# Substitutions in a minibinder against cystathionine beta-lyase

A site built from beta strands and neighbouring helices poses two chemical problems: exposed backbone groups need hydrogen-bond partners, and nonpolar side chains need cover without nearby charges being stranded. Bacterial cystathionine beta-lyase presented such a site to a 63-residue minibinder. Nothing was assayed; all structures and binding effects were computed.

Target sequence: MEESIRQTTRLIFSESPTNPYNRVLDLEKVAAIGRRHRVKTIIDSTFATPINQRPIEFGVDLVIHSATKYLGGHNDLLAGVVCGSRDLISGIRDLQGITGAVVDPFAAYLLIRGLKTLALRVERQNANATRIAEFLARHPKVERVHYPGLPTHPEHEVAKRQMKGFGGVVSFEVRGDLATASRVVDACKIPRIAPSLGGVESLIEQPALMSFYELTTEERLQIGIRDNLIRYSVGIEDADDLIADLAQALDQA

Starting binder: DSFRYWVFDVEENDDGSLKVTATLYSDDGSVDSYDDSDDDEQVLLAIALALAIFLMEHRGLFF

Structure prediction before any mutation:
């Protein structure tokens, strides 16, 4: 990251946790790089939500969220949110006024309504996702689990230090091929199959077939998307029911 | 499975116009060769933010 900065550089933009593998940036290091080089830093924090992490607290200049996901929480709006200092936000608002870009008033209403329950929904989703990740990590048909709350996660120590909860997204690799992953996904009865995430209903997808469908096999492998990968957006359902459903679905693998 | 990040450079051309260069890197500093369609919308937003930051710091335009 630091080696890519030039005298003309004004902005660095990244995401944490990442889609679909839940990689976690050390936000203190990112902010320190920005300060050393007088470069503004932006983090897409959609997977974490403001409940689990506030990148501003680590010295990041701007935070963005897809409000469509956790902030809205009900699969019923399209919006983005930018958070930062008053001066930076004032400059963004002035540019927005010139271009005429505004959010739909009804989407804004739904967002305000969704935010009233954000903490309750995310706390439940954190708890459910932790239990599901632990179950999957012990399952003989699961090759690997990608969840920041697991000690085996490559950035687990960063996540423990910088996050209050580890989020509602659990990605995992089944032992097998694309067809094996499809049998598991198709056998699930509680989650719907969809490329979205962050709602109160559990959603499940195969990134190779949905989110990354437009890429060639070579392009997917270049960014490390394996055919046996499943992404589970954990909702607020009963954790025992979610685990029992996954258990019976994994029997179909 | 590597981290990906965008670096935005802003330069002034000889005629006073602004050039924004958006470069996608992997965590080893190599340039990534492709993108998905959802990133295009986020990249356009980040281009606008880089221009706004430059204008706030170096010119009185719009501020």
């Amino acid at each position: 990251m630091e080696e890519s900065i030039r005298q003309t550089t004004r902005l660095i933009f990244s995401e944490s946790p990442t889609n679909p593998y839940n990689r976690v940036l050390d936000l203190e290091k990112v902010a320190a790089i920005g300060r050393r080089h007088r470069v503004k830093t932006i983090i897409d924090s959609t997977f974490a939500t403001p409940i689990n992490q506030r990148p501003i607290e680590f010295g990041v200049d701007l935070v963005i969220h897809s409000a469509t996901k956790y902030l809205g929480g009900h699969n019923d709006l399209l919006a983005g949110v930018v958070c930062g200092s008053r001066d930076l936000i004032s400059g963004i608002r002035d540019l927005q006024g010139i271009t005429g870009a505004v959010v739909d008033p009804f989407a804004a209403y739904l967002l305000i309504r969704g935010l009233k329950t954000l903490a309750l929904r995310v706390e439940r989703q954190n708890a459910n996702a932790t239990r599901i990740a632990e179950f999957l990590a012990r399952h003989p048909k699961v090759e690997r689990v990608h969840y920041p709350g697991l000690p085996t996660h490559p950035e687990h120590e960063v996540a423990k230090r910088q996050m209050k909860g580890f989020g509602g997204v659990v990605s995992f690799e089944v032992r097998g091929d694309l067809a094996t992953a499809s049998r598991v996904v198709d056998a699930c009865k509680i989650p719907r199959i969809a490329p979205s995430l962050g709602g109160v209903e559990s959603l499940i997808e195969q990134p190779a077939l949905m989110s990354f469908y437009e890429l060639t096999t070579e392009e997917r492998l270049q960014i490390g998307i394996r055919d046996n990968l499943i992404r589970y957006s954990v909702g607020i359902e009963d954790a025992d029911d979610l685990i029992a459903d996954l258990a019976q679905a994994l029997d179909q693998a | 499975d590597s981290f990906r990040y965008w670096v935005f450079d802003v330069e002034e051309n000889d005629d006073g116009s602004l050039k924004v260069t958006a470069t996608l890197y992997s965590d080893d500093g190599s340039v990534d060769s492709y993108d998905d369609s959802d990133d295009d919308e986020q990249v356009l937003l980040a281009i606008a933010l880089a221009l706004a930051i430059f204008l706030m710091e170096h010119r009185g335009l719009f501020f």

The binder's first strand paired with the target's backbone from T8 to S14, while its helix lay against target L11, F13, L88 and I92. Each step introduced substitutions into the template, the best binder so far.

## Step 1: D9T, L49Y and M56Y

Together, D9T, L49Y and M56Y seemed to hurt predicted binding. Binder D9 had bonded to target R6, T8 and T9, while helix residues L49 and M56 touched target I92 and L88. The variant could not be placed reliably, so lost charge and added bulk both remained possible causes.

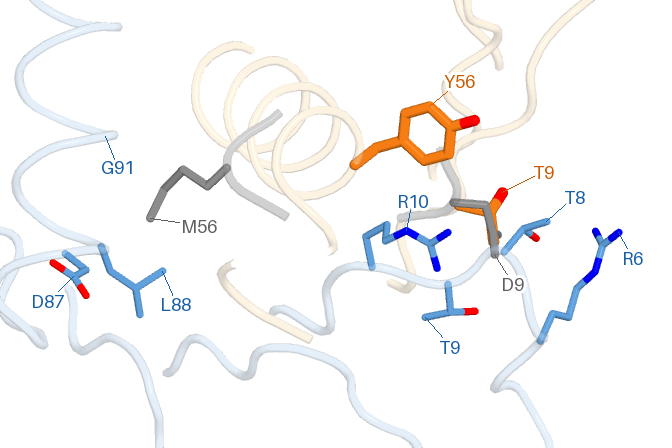
D9T and M56Y near target R6, T8, T9 and L88, with old side chains gray, new ones orange and target residues blue. Each close-up shows one of several predicted models, with close polar atoms joined by dashes; the text follows the consensus of the predictions, so the two can differ.

## Step 2: Y5W and A46M

Predicted binding with Y5W and A46M improved. On the first strand, tryptophan gave up tyrosine's hydrogen bond to the target M1 backbone but kept contact with M1 and S4 and reached I12. On the helix, methionine extended beyond target F13 to I42. Either larger side chain may have helped by burying nonpolar surface, and both entered the template.

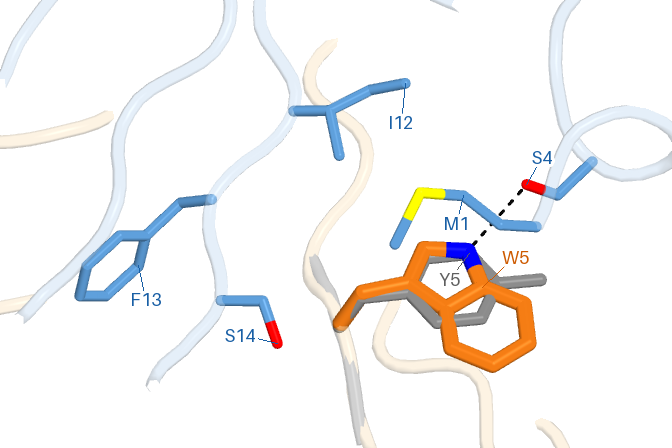
Y5W beside target M1, S4 and I12.

## Step 3: D32E

If tested, D32E would be expected to come out level with the template. Neither acid held a steady target contact from this third-strand position. Binder Q42 lost contact with target F13, and the substitution was not kept.

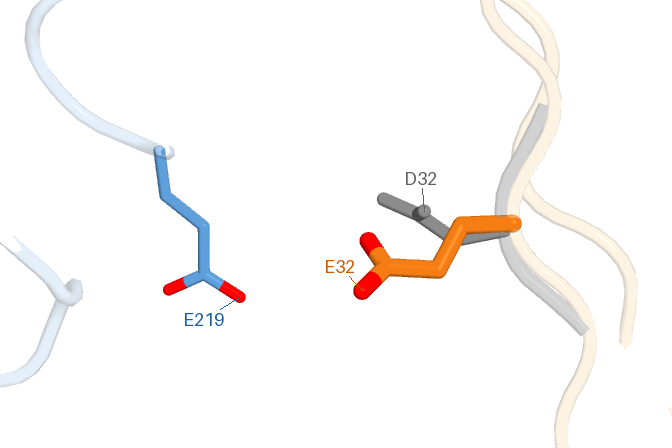
D32E with target E219.

## Step 4: S2D and W5I

The S2D/W5I variant was far inferior to the template in predicted binding. No dependable pose emerged. Binder S2 had only grazed target R23, making loss of the well-packed W5 ring the likelier, though unisolated, cause.

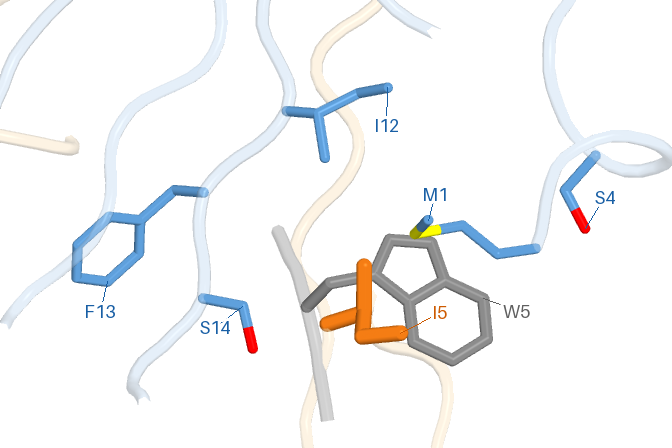
W5I near target M1, S4 and I12.

## Step 5: W5L, W6F and A52N

W5L, W6F and A52N appeared to damage predicted binding severely. They shrank the strand side chains facing target I12 and F13 and put a polar group on the helix near target G91. With the resulting pose uncertain, their effects could not be separated.

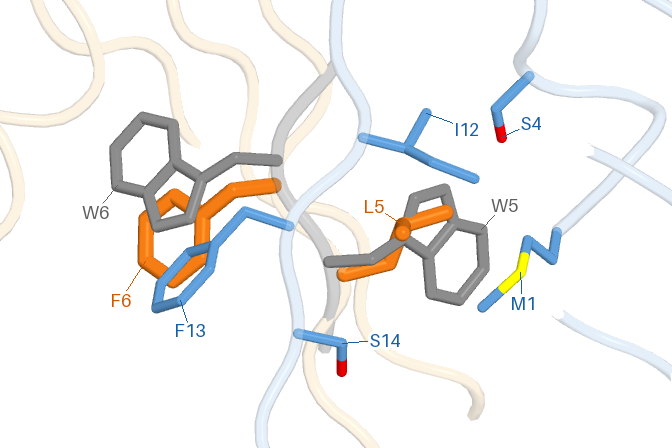
W5L and W6F near target I12 and F13.

## Step 6: W5Y and D9S

Modelled binding with W5Y and D9S worsened, and no trustworthy pose remained. Tyrosine had served in the starting binder but had not reached target I12. Serine removed the charge that binder D9 had offered target R6. Both may have contributed.

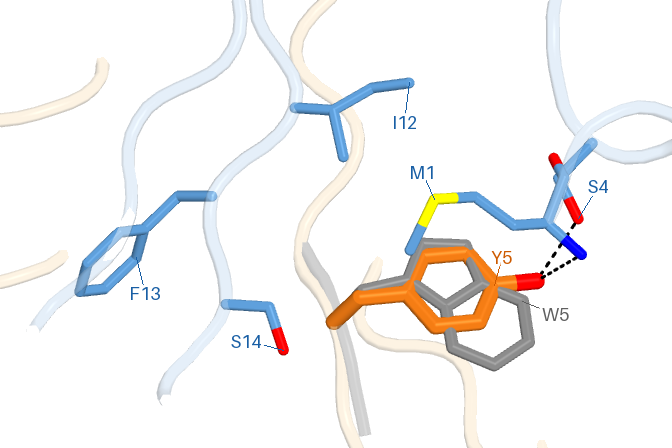
W5Y near target M1, S4 and I12.

## Step 7: Q42K and A48D

Q42K with A48D was predicted to come out ahead of the template. Lysine suited its helix position: its hydrocarbon stem could rest on target F13 while its amine formed a salt bridge with target D44. D48 lost alanine's contact with target L95, which binder A52 picked up. The salt bridge plausibly explained the gain, but both substitutions were carried forward.

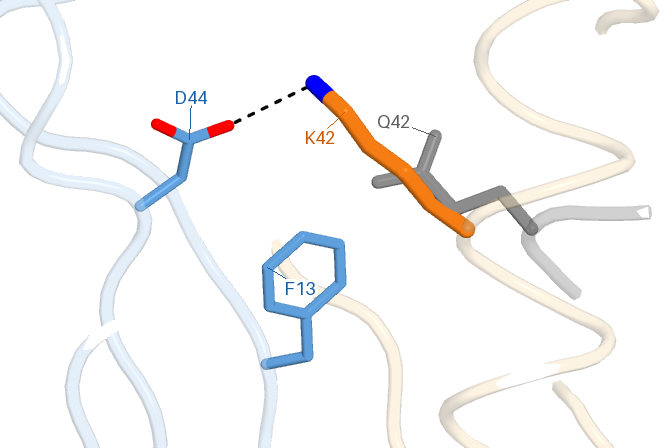
Q42K beside target F13 and D44.

## Step 8: D1Y and I53V

Set against the template, the D1Y/I53V variant was inferior in computed binding. The terminal tyrosine retained contacts with target Y21 and R23 and added H146, while the shorter valine on the helix still touched target K40. These contacts did not explain the decline.

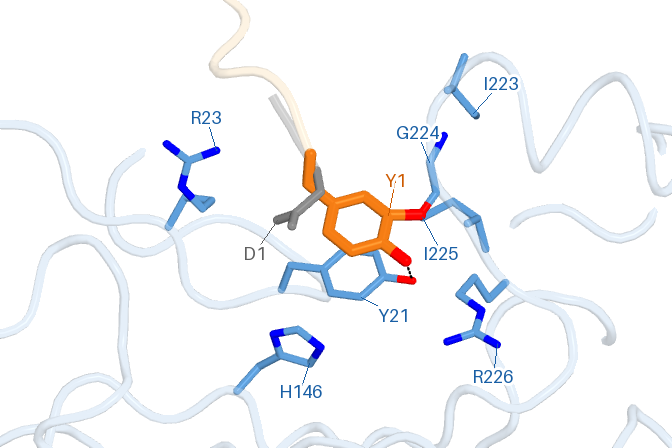
D1Y near target Y21, R23 and H146.

## Step 9: D9E and F54I

D9E and F54I seemed to hurt predicted binding greatly, leaving no reliable pose. Glutamate's extra methylene may have spoiled the short-range hydrogen bonds to target T8 and T9, but the helix also lost the F54 ring that had rested against target R10.

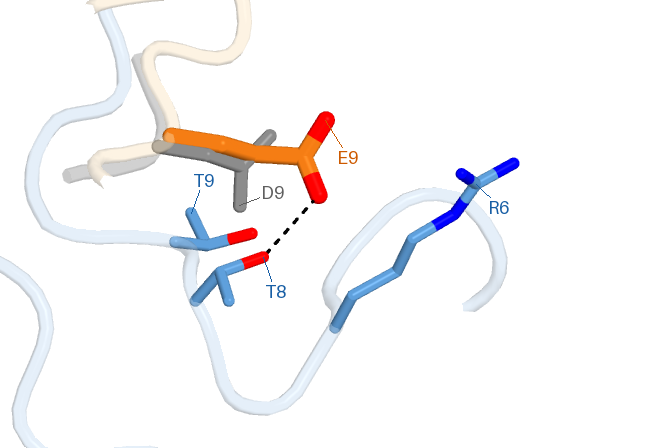
D9E near target R6, T8 and T9.

## Step 10: F3Q and W6I

Predicted binding with F3Q and W6I worsened. In the N-terminal loop, glutamine traded packing against target V24 and E155 for a hydrogen bond to the V24 backbone. I6 preserved strand pairing and contact with target F13. Removing two rings may have reduced burial, despite a few new contacts along the binder helix.

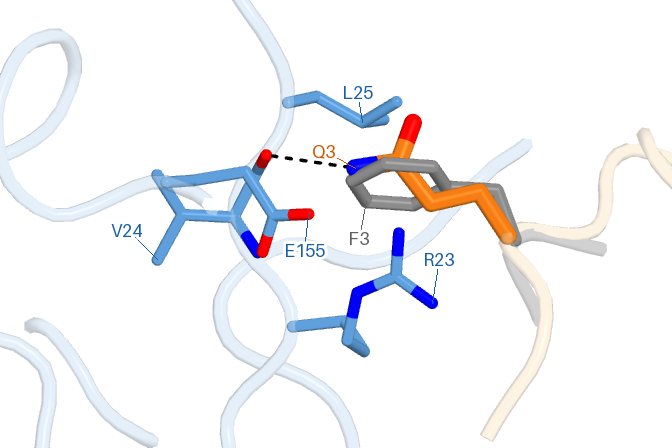
F3Q near target R23, V24, L25 and E155.

## Step 11: W5V, F8M and D9L

In a test, W5V, F8M and D9L would be expected to leave the binder far behind the template. Its pose was unresolved. The first strand had lost rings that covered target I12 and L11, and leucine could not supply aspartate's side-chain hydrogen bonds to target T8 and T9.

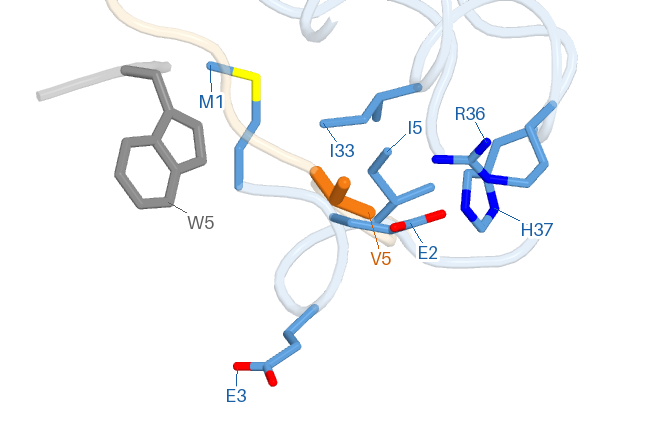
W5V, with the variant laid onto the earlier design's pose, near target M1, E2, E3 and I5.

## Step 12: F63I

The F63I variant was indistinguishable from the template in predicted binding and was not kept. The binder's last residue exchanged contact with target D87 for G91, suggesting that this tail contributed little.

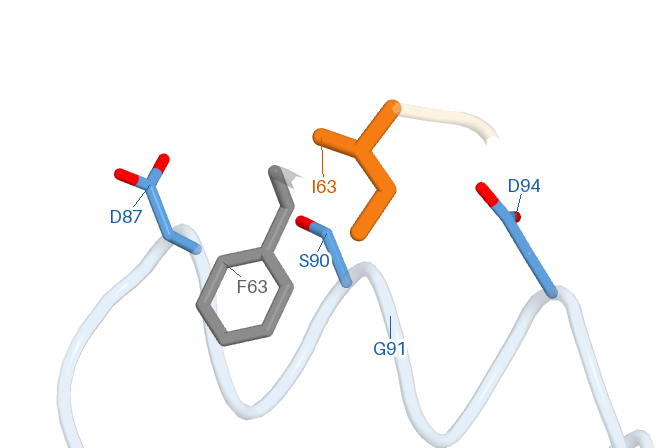
F63I, with the old binder laid onto the new pose, near target D87 and G91.

## Step 13: W5N

W5N alone appeared to harm predicted binding severely, and the variant had no credible pose. Asparagine can form hydrogen bonds but cannot cover target M1 and I12 as an indole does. This isolated substitution supported a need for broad nonpolar surface at binder position 5.

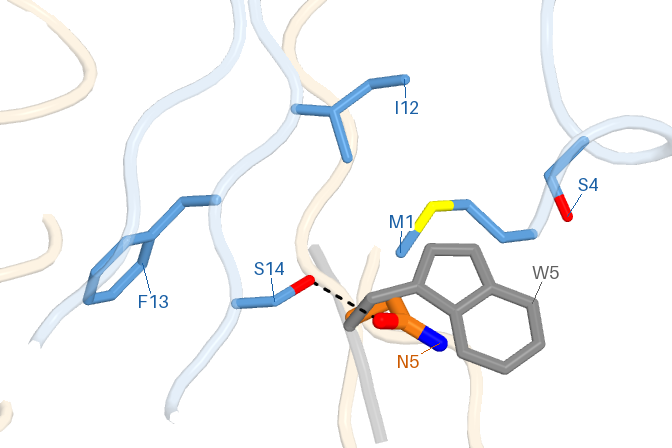
W5N near target M1, S4 and I12.

## Step 14: D32E

Predicted binding with D32E improved on the template that now carried K42 and D48, and the substitution was adopted. Again, neither acid touched the target steadily. The contacts offered no explanation, and the neutral result in step 3 argued against a general preference for glutamate.

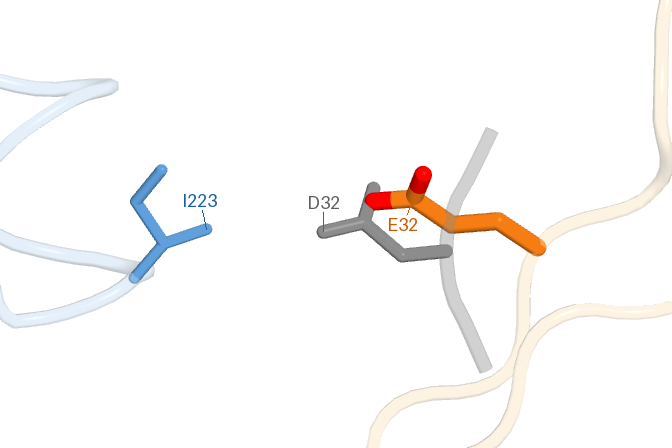
D32E with target I223.

## Step 15: D1L and D9E

D1L with D9E was expected to fall far behind the template. L1 lost a backbone hydrogen bond to target I223 while touching G224. E9 touched target R6 and still bonded to T8, but lost both hydrogen bonds to T9. As in step 9, the longer acid may have fitted poorly, though it was never tried alone.

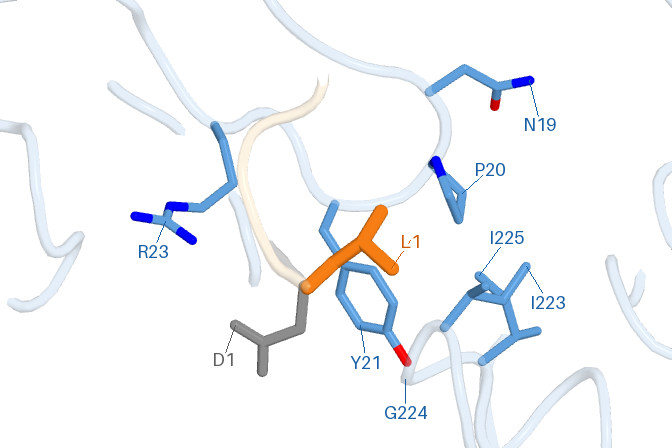
D1L near target Y21, R23, I223 and G224.

## Step 16: F8P and E57D

The F8P/E57D variant proved far inferior in modelled binding, with no reliable placement. Proline lacks an amide hydrogen, so it probably disrupted pairing with target R10 and L11. Shortening binder E57 could also have broken the helix's salt bridge to target R10.

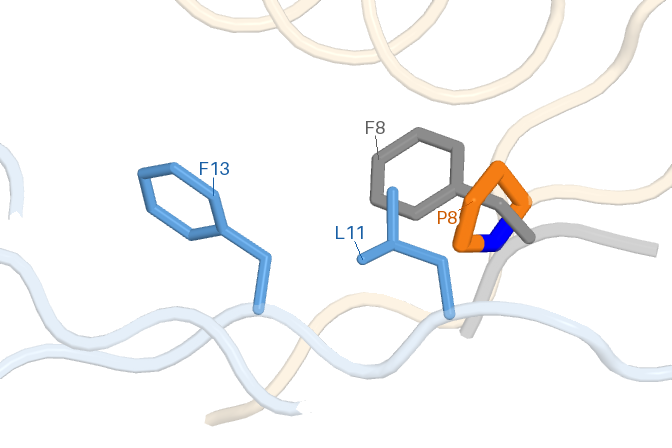
F8P near target L11 and F13.

## Step 17: D1S, F3L and L49I

D1S, F3L and L49I together seemed to help predicted binding, and all were kept. S1 retained contacts with target Y21 and R23 but lost the I223 bond. L3 stayed against target R23 and L25, releasing V24 and E155. I49 touched target L11 as well as I92. Elsewhere, binder D27 gained a salt bridge to target R23, and W5 packed less against target S4. The added helix packing or salt bridge may have outweighed the losses.

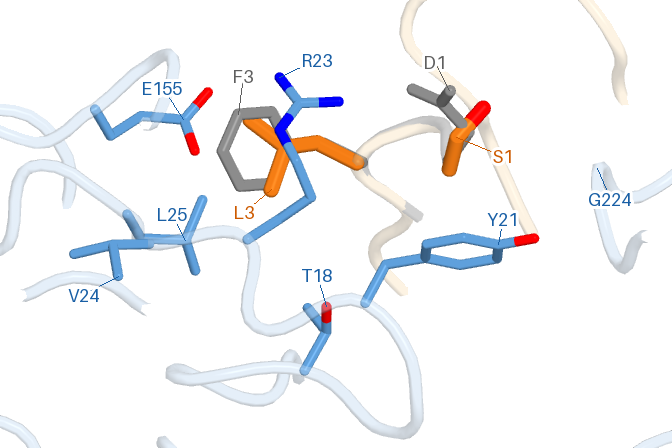
F3L and D1S near target Y21, R23 and L25.

## The resulting binder

The best design carried D1S, F3L, Y5W, D32E, Q42K, A46M, A48D and L49I. Its predicted binding far exceeded that of the starting binder, and its interface was modelled with confidence.

Final binder: SSLRWWVFDVEENDDGSLKVTATLYSDDGSVESYDDSDDDEKVLLMIDIALAIFLMEHRGLFF

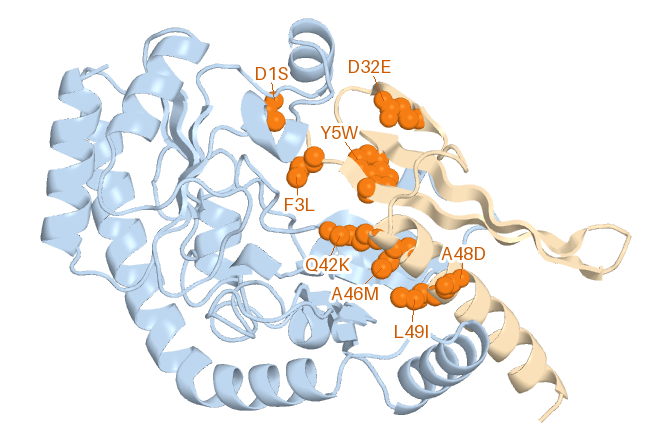
The whole final complex, with the target pale blue, the binder pale orange and side chains that differ from the start as orange spheres.

## What the predictions favored

The predictions favored an unbroken binder strand paired along target T8 to S14, with tryptophan at position 5 covering target M1 and I12. Binder W6 and F8 against target F13 and L11, and the short acid D9 bonded to target T8 and T9, persisted in every template, although none was varied alone.

On the helix, the favored combinations placed nonpolar M46 and I49 over target L11, F13, I42 and I92. Complementary charges flanked this packing: binder K42 met target D44, E57 met target R10, and loop residue D27 met target R23. Leucine sufficed at binder position 3, and the last residue tolerated isoleucine.

The clearest thing to avoid was a small or nonaromatic residue at position 5. Variants that replaced D9 or put proline into the paired strand also fared poorly in prediction, always alongside other substitutions.